User: The target is a DUF1905 domain-containing protein: MVTFSTTLLQLGNNVGIEVPEDIVLGFGVGKRVPVIVTIAGYSYPSTTAVMGGKFLLPLAKEHREASGVSGGETHEVTLTHDTSSRETPVPDDLAEALGTAGVREVFDGLAPSKRKEHVWQVESAKAEATRERRIAKIVDSLG

The starting nanobody, numbered sequentially like the target, is: EVQLVESGGGLVQAGGSLRLSCVASGISLEAKVLAWYRQPPGNERDWVATILKDLTVVADSVKGRFTVSRDNAKNTLYLQMNSLEPEDTATYYCWDQDYDIWGQGTLVTVSS

Backbone model:
């Protein structure tokens, strides 16, 4: 948990929180740090990003409205490293195919990012035939 | 395989407009930090714009003229370039910060 003061950056119609480089790197997990941001008593999840040579956290309109803050104001910001895992929901048809092929445990053992990519491939398909083909490809890749 | 492929470049007169596209395959662009860079002939690669969700930042040299956007349903990053100047002549690249991958580039030539 780290607390610092900063002036919120007005970036067109949007607002960013600049995080000092030493704070970002101080979490020890690189430049993309998942955090819970607390500002003006309001908390929301985000991840640091390098944008234009700065480390920024987006402060979306919904969060600005909930917290009552605006770009150009100086606020105290608290960051907590967000180490929570989030399971990727597996669509029923993909789950059935993985189970039928006996590779569901292999799928569950993949890194979270790999599971998300597979689920995205299935869910982004526009046509049913395309969806079925992508499911088959995923299953084959795990056999 | 993971790929980014840029398109939409070409020859345009000064004052004109182009929209560049960067289509991703093998990865989702959703919630990724995505950027456009450009490399003018004989020069180093310069940052142009970055997007994360709805937050965008652009280089001072293109502020007010270029807009970066993303269409998650099409897994595509865009760069809308308006009021083009000869100094915008460059090969334009898209970059995914999370995967540290680059596209092959698309050439934009702005004639006076």
């Amino acid at each position: 948990m780290v607390t610092f003061s900063t002036t919120l950056l007005q970036l067109g119609n949007n607002v960013g929180i600049e995080v000092p480089e030493d704070i970002v790197l101080g979490f020890g997990v690189g430049k993309r740090v998942p955090v819970i941001v607390t500002i003006a008593g309001y908390s929301y999840p985000s991840t640091t990003a390098v944008m234009g040579g700065k480390f920024l956290l987006p402060l979306a309109k919904e969060h600005r409205e909930a917290s009552g803050v605006s770009g150009g104001e100086t606020h105290e910001v608290t960051l907590t490293h967000d180490t929570s895992s989030r399971e990727t929901p597996v669509p029923d048809d993909l789950a059935e195919a993985l189970g039928t092929a006996g590779v569901r445990e292999v799928f569950d053992g993949l890194a979270p990012s790999k599971r998300k990519e597979h689920v995205w491939q299935v869910e982004s398909a526009k046509a049913e035939a395309t969806r079925e083909r992508r499911i088959a490809k995923i299953v084959d890749s795990l056999g | 395989e993971v790929q980014l492929v840029e398109s939409g470049g070409g020859l345009v007169q000064a004052g004109g407009s182009l929209r560049l596209s960067c289509v991703a395959s093998g990865i989702s662009l959703e919630a990724k930090v995505l950027a456009w860079y450009r490399q003018p002939p004989g020069n180093e690669r310069d940052w142009v714009a970055t997007i994360l969700k709805d937050l965008t930042v652009v280089a001072d040299s293109v502020k007010g003229r270029f807009t970066v956007s993303r269409d998650n349903a099409k897994n595509t990053l865009y760069l809308q370039m308006n009021s083009l100047e000869p100094e915008d002549t460059a090969t334009y690249y898209c970059w995914d910060q999370d995967y540290d991958i680059w596209g092959q580039g698309t050439l934009v030539t702005v004639s006076s």

Model: All structures and outcomes here are computed rather than measured, with each effect judged by comparing predicted interfaces.

User: What does K53E do in the binder's CDR2?

Model: K53E makes a far better predicted binder and becomes the running best. K53 has no stable target contact, whereas E53 rests against target P58. Binder L55 also reaches target V15, and binder G26 gains a backbone hydrogen bond to target Q121. Glutamate may help seat the loop, though no salt bridge explains the benefit of reversing the charge.

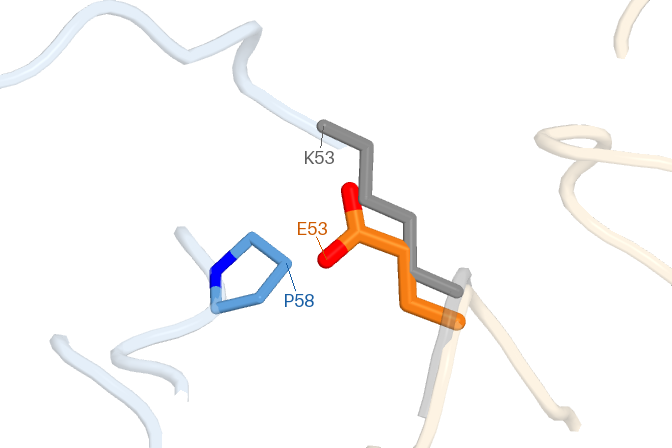
K53E beside target P58, with the old side chain gray, the new one orange and target residues blue. Only one of the repeated predictions is pictured each time, with dashes for its possible hydrogen bonds; the discussion ignores those that don't recur across predictions.

User: And I27N in CDR1?

Model: I27N is predicted to bind worse, so I27 stays. Isoleucine lies against target E117, while the polar asparagine finds no lasting partner. Binder L55 also loses target V15.

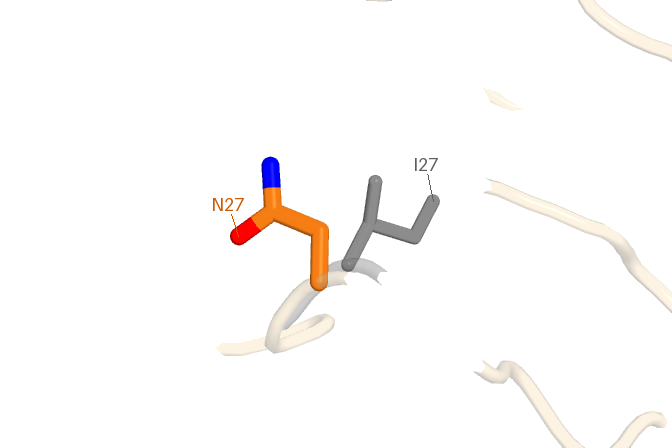
I27N, with no target residue near enough to draw.

User: What about I27H with L52W?

Model: This pair is predicted to be tolerated, with no real gain, and is not kept. H27 gives up target E117. In CDR2, W52 retains leucine's contacts with target M51 and P58, adds A49 and hydrogen-bonds to the T47 backbone. Gains and losses may cancel, but the pair cannot establish that.

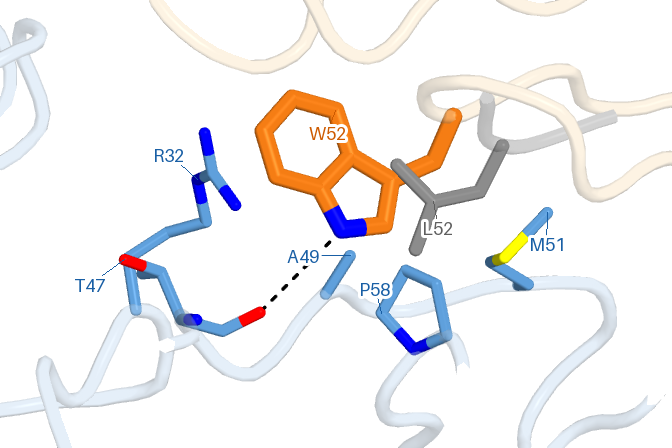
L52W with target R32, T47, A49, M51 and P58.

User: How does S28V with D98Q fare?

Model: The mutant is a far poorer predicted binder and is dropped. In the running best, S28 touches target W120 and makes a backbone hydrogen bond to E117, while D98 in CDR3 forms a salt bridge with target R32. The mutant cannot be placed reliably. Losing that charge pair is a plausible cause, but S28V could also contribute.

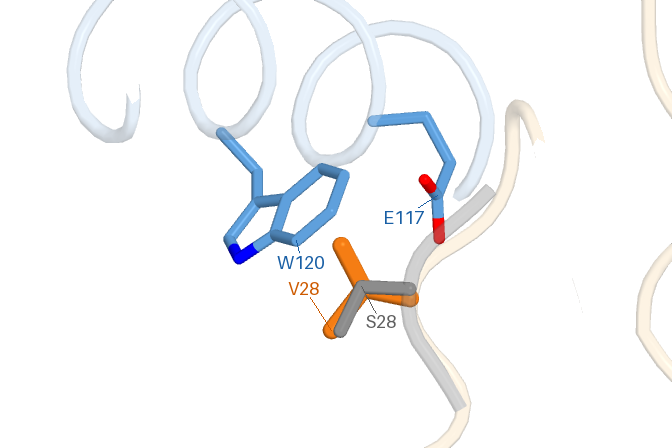
S28V with target E117 and W120.

User: What happens with I51M and L55N in CDR2?

Model: Together they are predicted to be very damaging, and neither is kept. Binder I51 only grazes target M51, but binder L55 nestles among target L11, N14, V15, G16, M51, L56 and P58. The mutant has no trustworthy pose. Asparagine probably suits this largely hydrophobic patch of strands poorly, although its effect is not isolated.

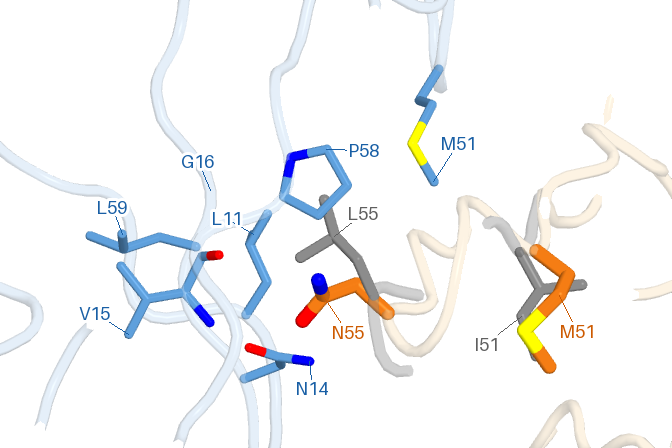
L55N and I51M with target residues including L11, V15, M51 and P58.

User: And A31D with T56A?

Model: This mutant is predicted to bind better and becomes the running best, retaining K53E. In CDR1, A31 only brushes target R32, whereas D31 makes a backbone hydrogen bond with it. An acid may also suit that positively charged neighbor. In CDR2, A56 skims target L11, as T56 does, and also M51, while binder V57 loses target L11. Neither mutation can be credited alone.

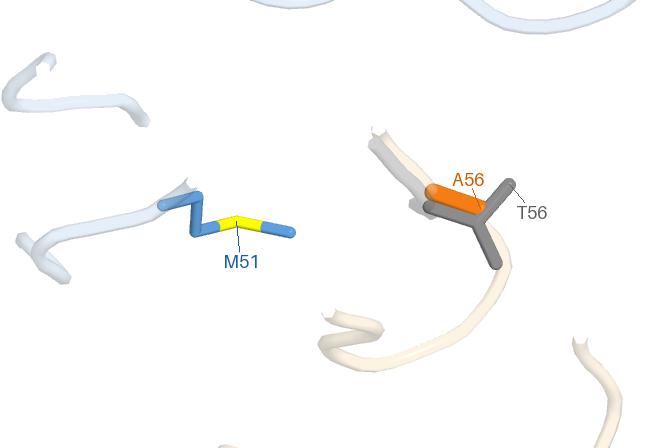
T56A beside target M51.

User: What do L55Y and V57F do?

Model: They make a much poorer predicted binder and are set aside. The pose shifts, and Y55 leaves leucine's patch for target A60. F57 keeps valine's contact with target M51 and adds L11 and N14. The binder's CDR1 loses hydrogen bonds to target Q121 and R32 and a salt bridge to E117. The two rings may be too bulky for the earlier arrangement.

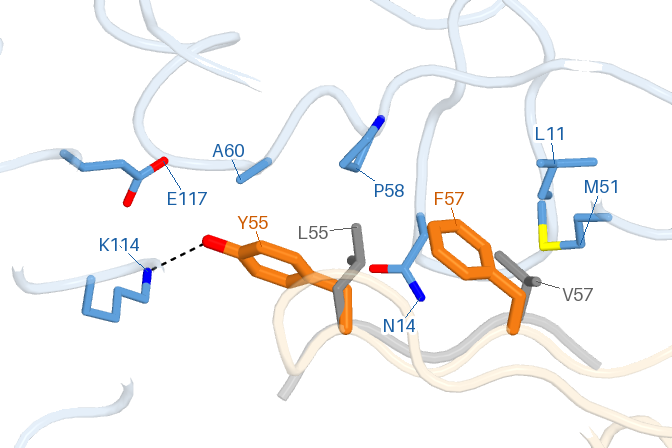
L55Y and V57F with target residues including L11, N14, M51 and A60.

User: How about D54L with Y99N?

Model: The pair is predicted to be advantageous, and both join the running best. L54 in CDR2 makes the same backbone hydrogen bond to target N14 as D54. In CDR3, Y99 scarcely reaches target K114, and N99 has no regular partner. Binder K32 loses its salt bridge to target E117. These contacts do not explain the gain.

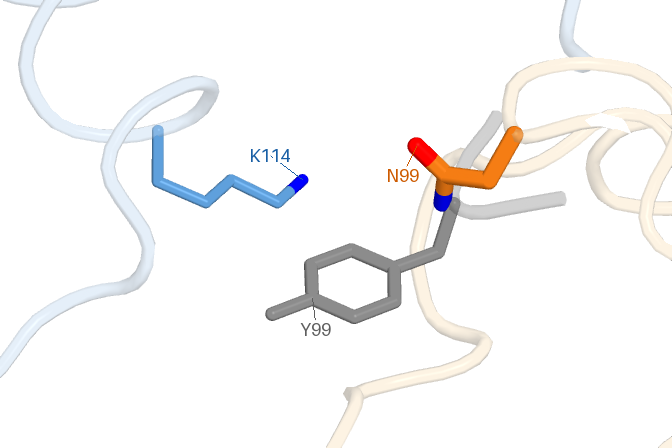
Y99N beside target K114.

User: And E30S with L54F?

Model: Predicted binding is worse, so the running best stands. Neither E30 nor S30 in CDR1 holds a target contact. F54 keeps the backbone hydrogen bond and spreads over target N14, P58, L59 and A60, while binder S28 gains a hydrogen bond to target W120. The added contacts leave the decline unexplained.

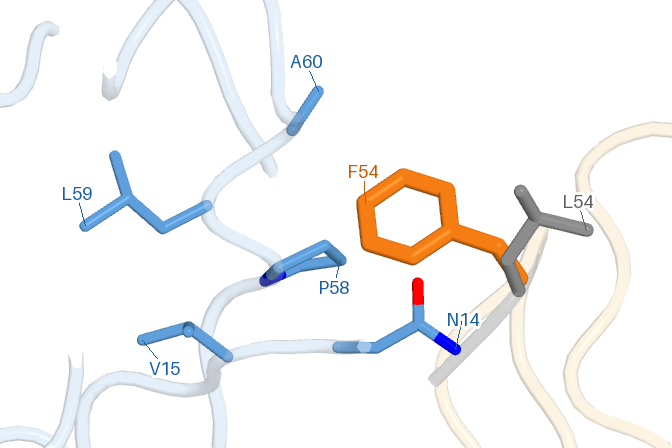
L54F with target N14, V15, P58, L59 and A60.

User: What comes of E53W with L54T?

Model: This mutant is predicted to bind far worse and is discarded. It docks differently. Where E53 meets only target P58, W53 also covers L11, N14, V15 and G16, and T54 lacks L54's hydrogen bond to target N14. Tryptophan may be competing for the patch that binder L55 normally fills.

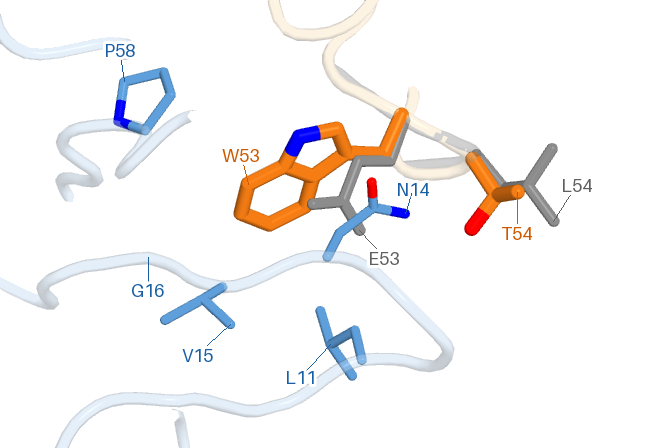
E53W and L54T with target L11, N14, V15, G16 and P58.

User: What does I51R do alone?

Model: I51R is predicted to be very damaging, so isoleucine stays. Both residues merely graze target M51, and binder V33 gains target A49, so the contacts offer no explanation. This position usually faces into a nanobody's core, where a charge could disturb the support for CDR2.

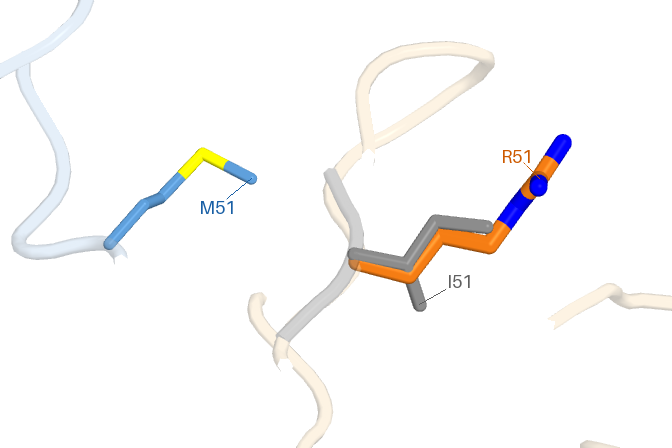
Binder I51R beside target M51.

User: And L55F?

Model: L55F gives a far poorer predicted binder and is not kept. Phenylalanine meets the same target residues as leucine, and binder V57 regains target L11. However, binder E53 loses target P58, and binder L54 loses its hydrogen bond to target N14. The larger ring may push its neighbors out of place, suggesting that shape matters as well as hydrophobicity.

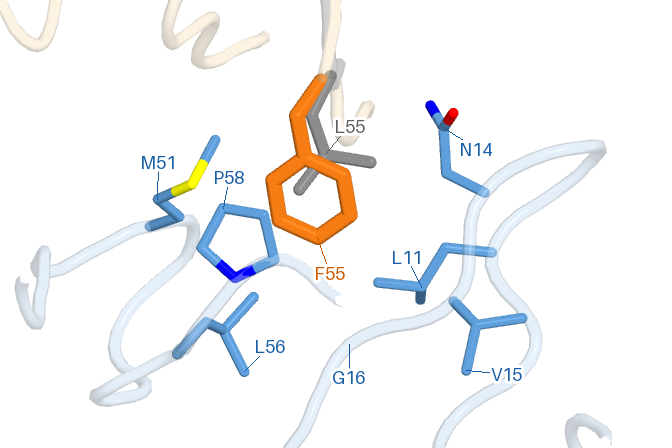
L55F among target L11, N14, V15, G16, M51, L56 and P58.

User: What about L54T with L55Q?

Model: Predicted binding falls sharply, and both are dropped. No dependable pose emerges to compare with L54's backbone hydrogen bond and L55's packing. As in the mutant containing L55N, a polar amide is probably ill suited to the hydrophobic patch, but again a second mutation clouds the cause.

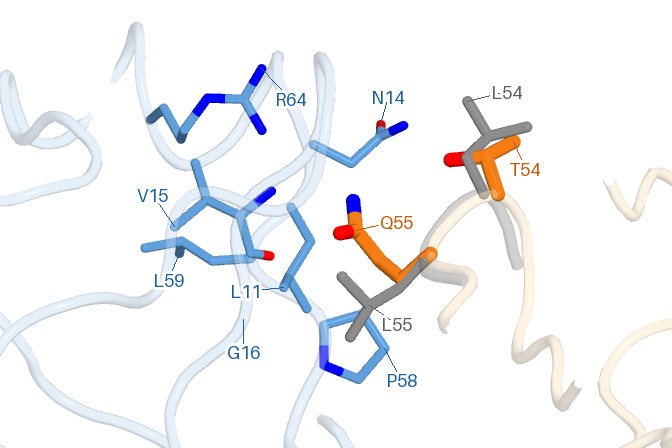
L55Q and L54T with target residues including L11, N14, V15 and P58.

User: How does D31G with L55F do?

Model: It is predicted to bind far worse, leaving the running best unchanged. G31 loses D31's hydrogen bond and only brushes target R32. F55 occupies leucine's patch, but binder L52 and E53 lose target P58, and the backbone hydrogen bond to target N14 passes from binder L54 to A56. Since L55F alone causes a large drop, the part played by D31G is unclear.

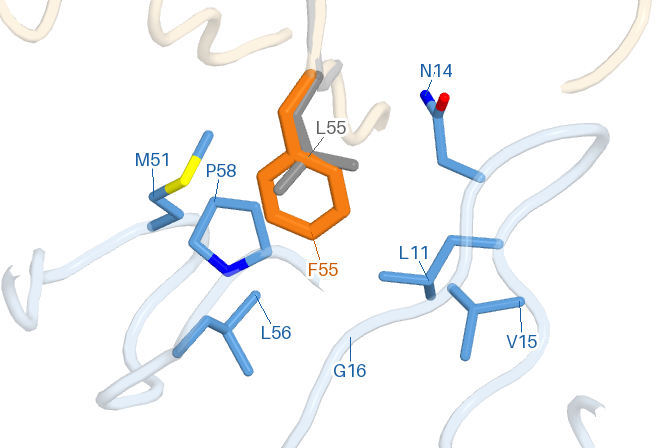
L55F with target residues including L11, N14, M51 and P58.

User: And L52F?

Model: L52F leaves predicted binding about the same, and leucine is retained. F52 keeps the contacts with target M51 and P58 and adds A49. Together with the mutant containing L52W, this suggests room for a ring here, without a clear benefit.

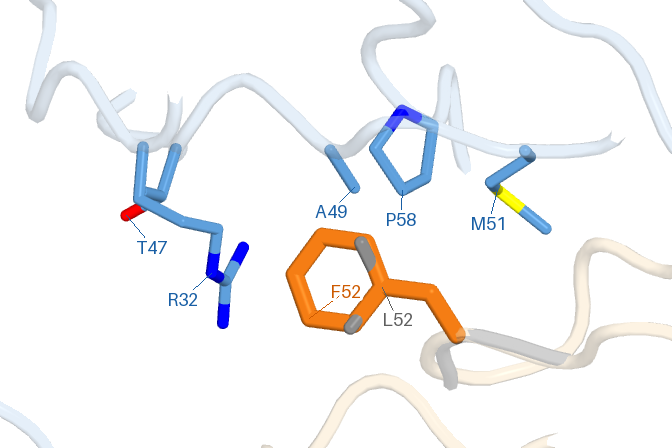
L52F with target R32, T47, A49, M51 and P58.

User: What does E53P do?

Model: E53P is predicted to be highly damaging, so glutamate stays. Proline gives up target P58 and the pose moves. Despite some new contacts, binder T50 and L52 lose target M51, and binder D31 loses its hydrogen bond to target R32. Proline's constrained backbone may distort CDR2.

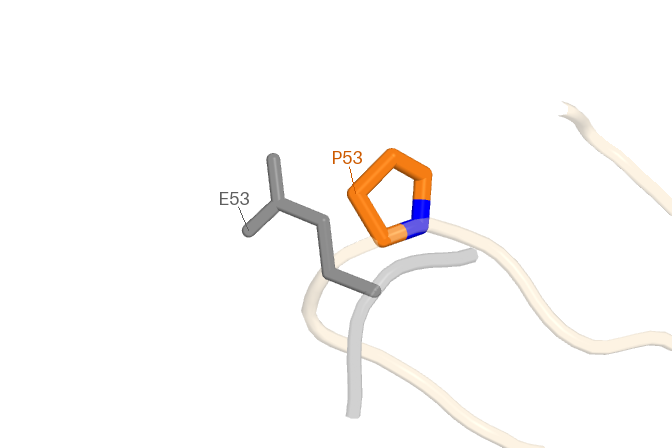
E53P, with no target residue near enough to draw.

User: And I51Y?

Model: I51Y is a much poorer predicted binder and is not adopted. Tyrosine loses isoleucine's faint touch on target M51, and the binder shifts. It gains contacts around target A49, V50 and M51, but binder D31, L52 and L55 lose target R32, M51 and V15, respectively. This again suggests that I51 supports the loop.

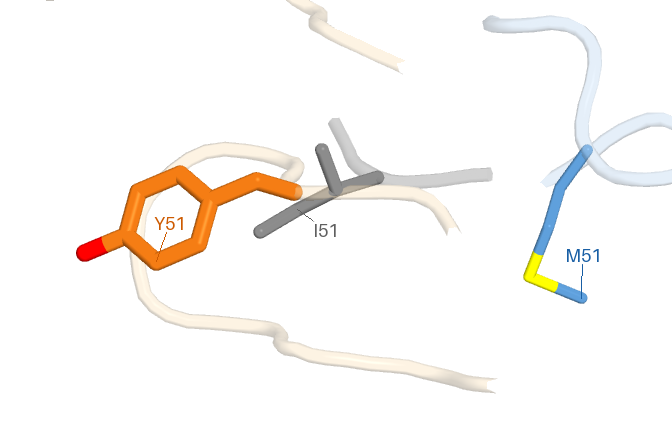
Binder I51Y beside target M51.

User: Which design is best overall?

Model: The design carrying A31D, K53E, D54L, T56A and Y99N has a confidently modelled interface and is predicted to bind far better than the start: EVQLVESGGGLVQAGGSLRLSCVASGISLEDKVLAWYRQPPGNERDWVATILELLAVVADSVKGRFTVSRDNAKNTLYLQMNSLEPEDTATYYCWDQDNDIWGQGTLVTVSS

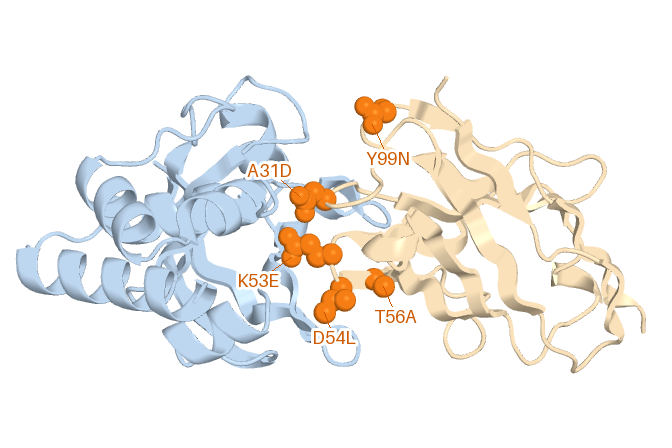
The final complex, with the target pale blue, the binder pale orange and side chains that differ from the start as orange spheres.

User: What does this target want from a binder?

Model: The predictions favor a CDR2 fitted closely to the target's hydrophobic strands. Its center is leucine at binder position 55, against target L11, N14, V15, G16, M51, L56 and P58. Binder T50, L52 and V57 surround target M51, and position 52 also accepts an aromatic side chain. Glutamate is favored at binder position 53, against target P58. Position 54, leucine in the best design, holds target N14 through a backbone hydrogen bond.

Around this center, binder D31 and D98 engage target R32 through a backbone hydrogen bond and a salt bridge, respectively, which suggests keeping an acid at 98. Binder Q97 hydrogen-bonds to the target V50 backbone, and framework W47 rests on target G52.

The predictions disfavor phenylalanine at binder position 55, proline or lysine at 53, asparagine at 27, and arginine or tyrosine at 51, even though I51 hardly meets the target. Paired mutants also argue, less directly, against tyrosine or polar amides at 55 and tryptophan at 53. Preserving the fit of CDR2 appears to matter more than adding contacts.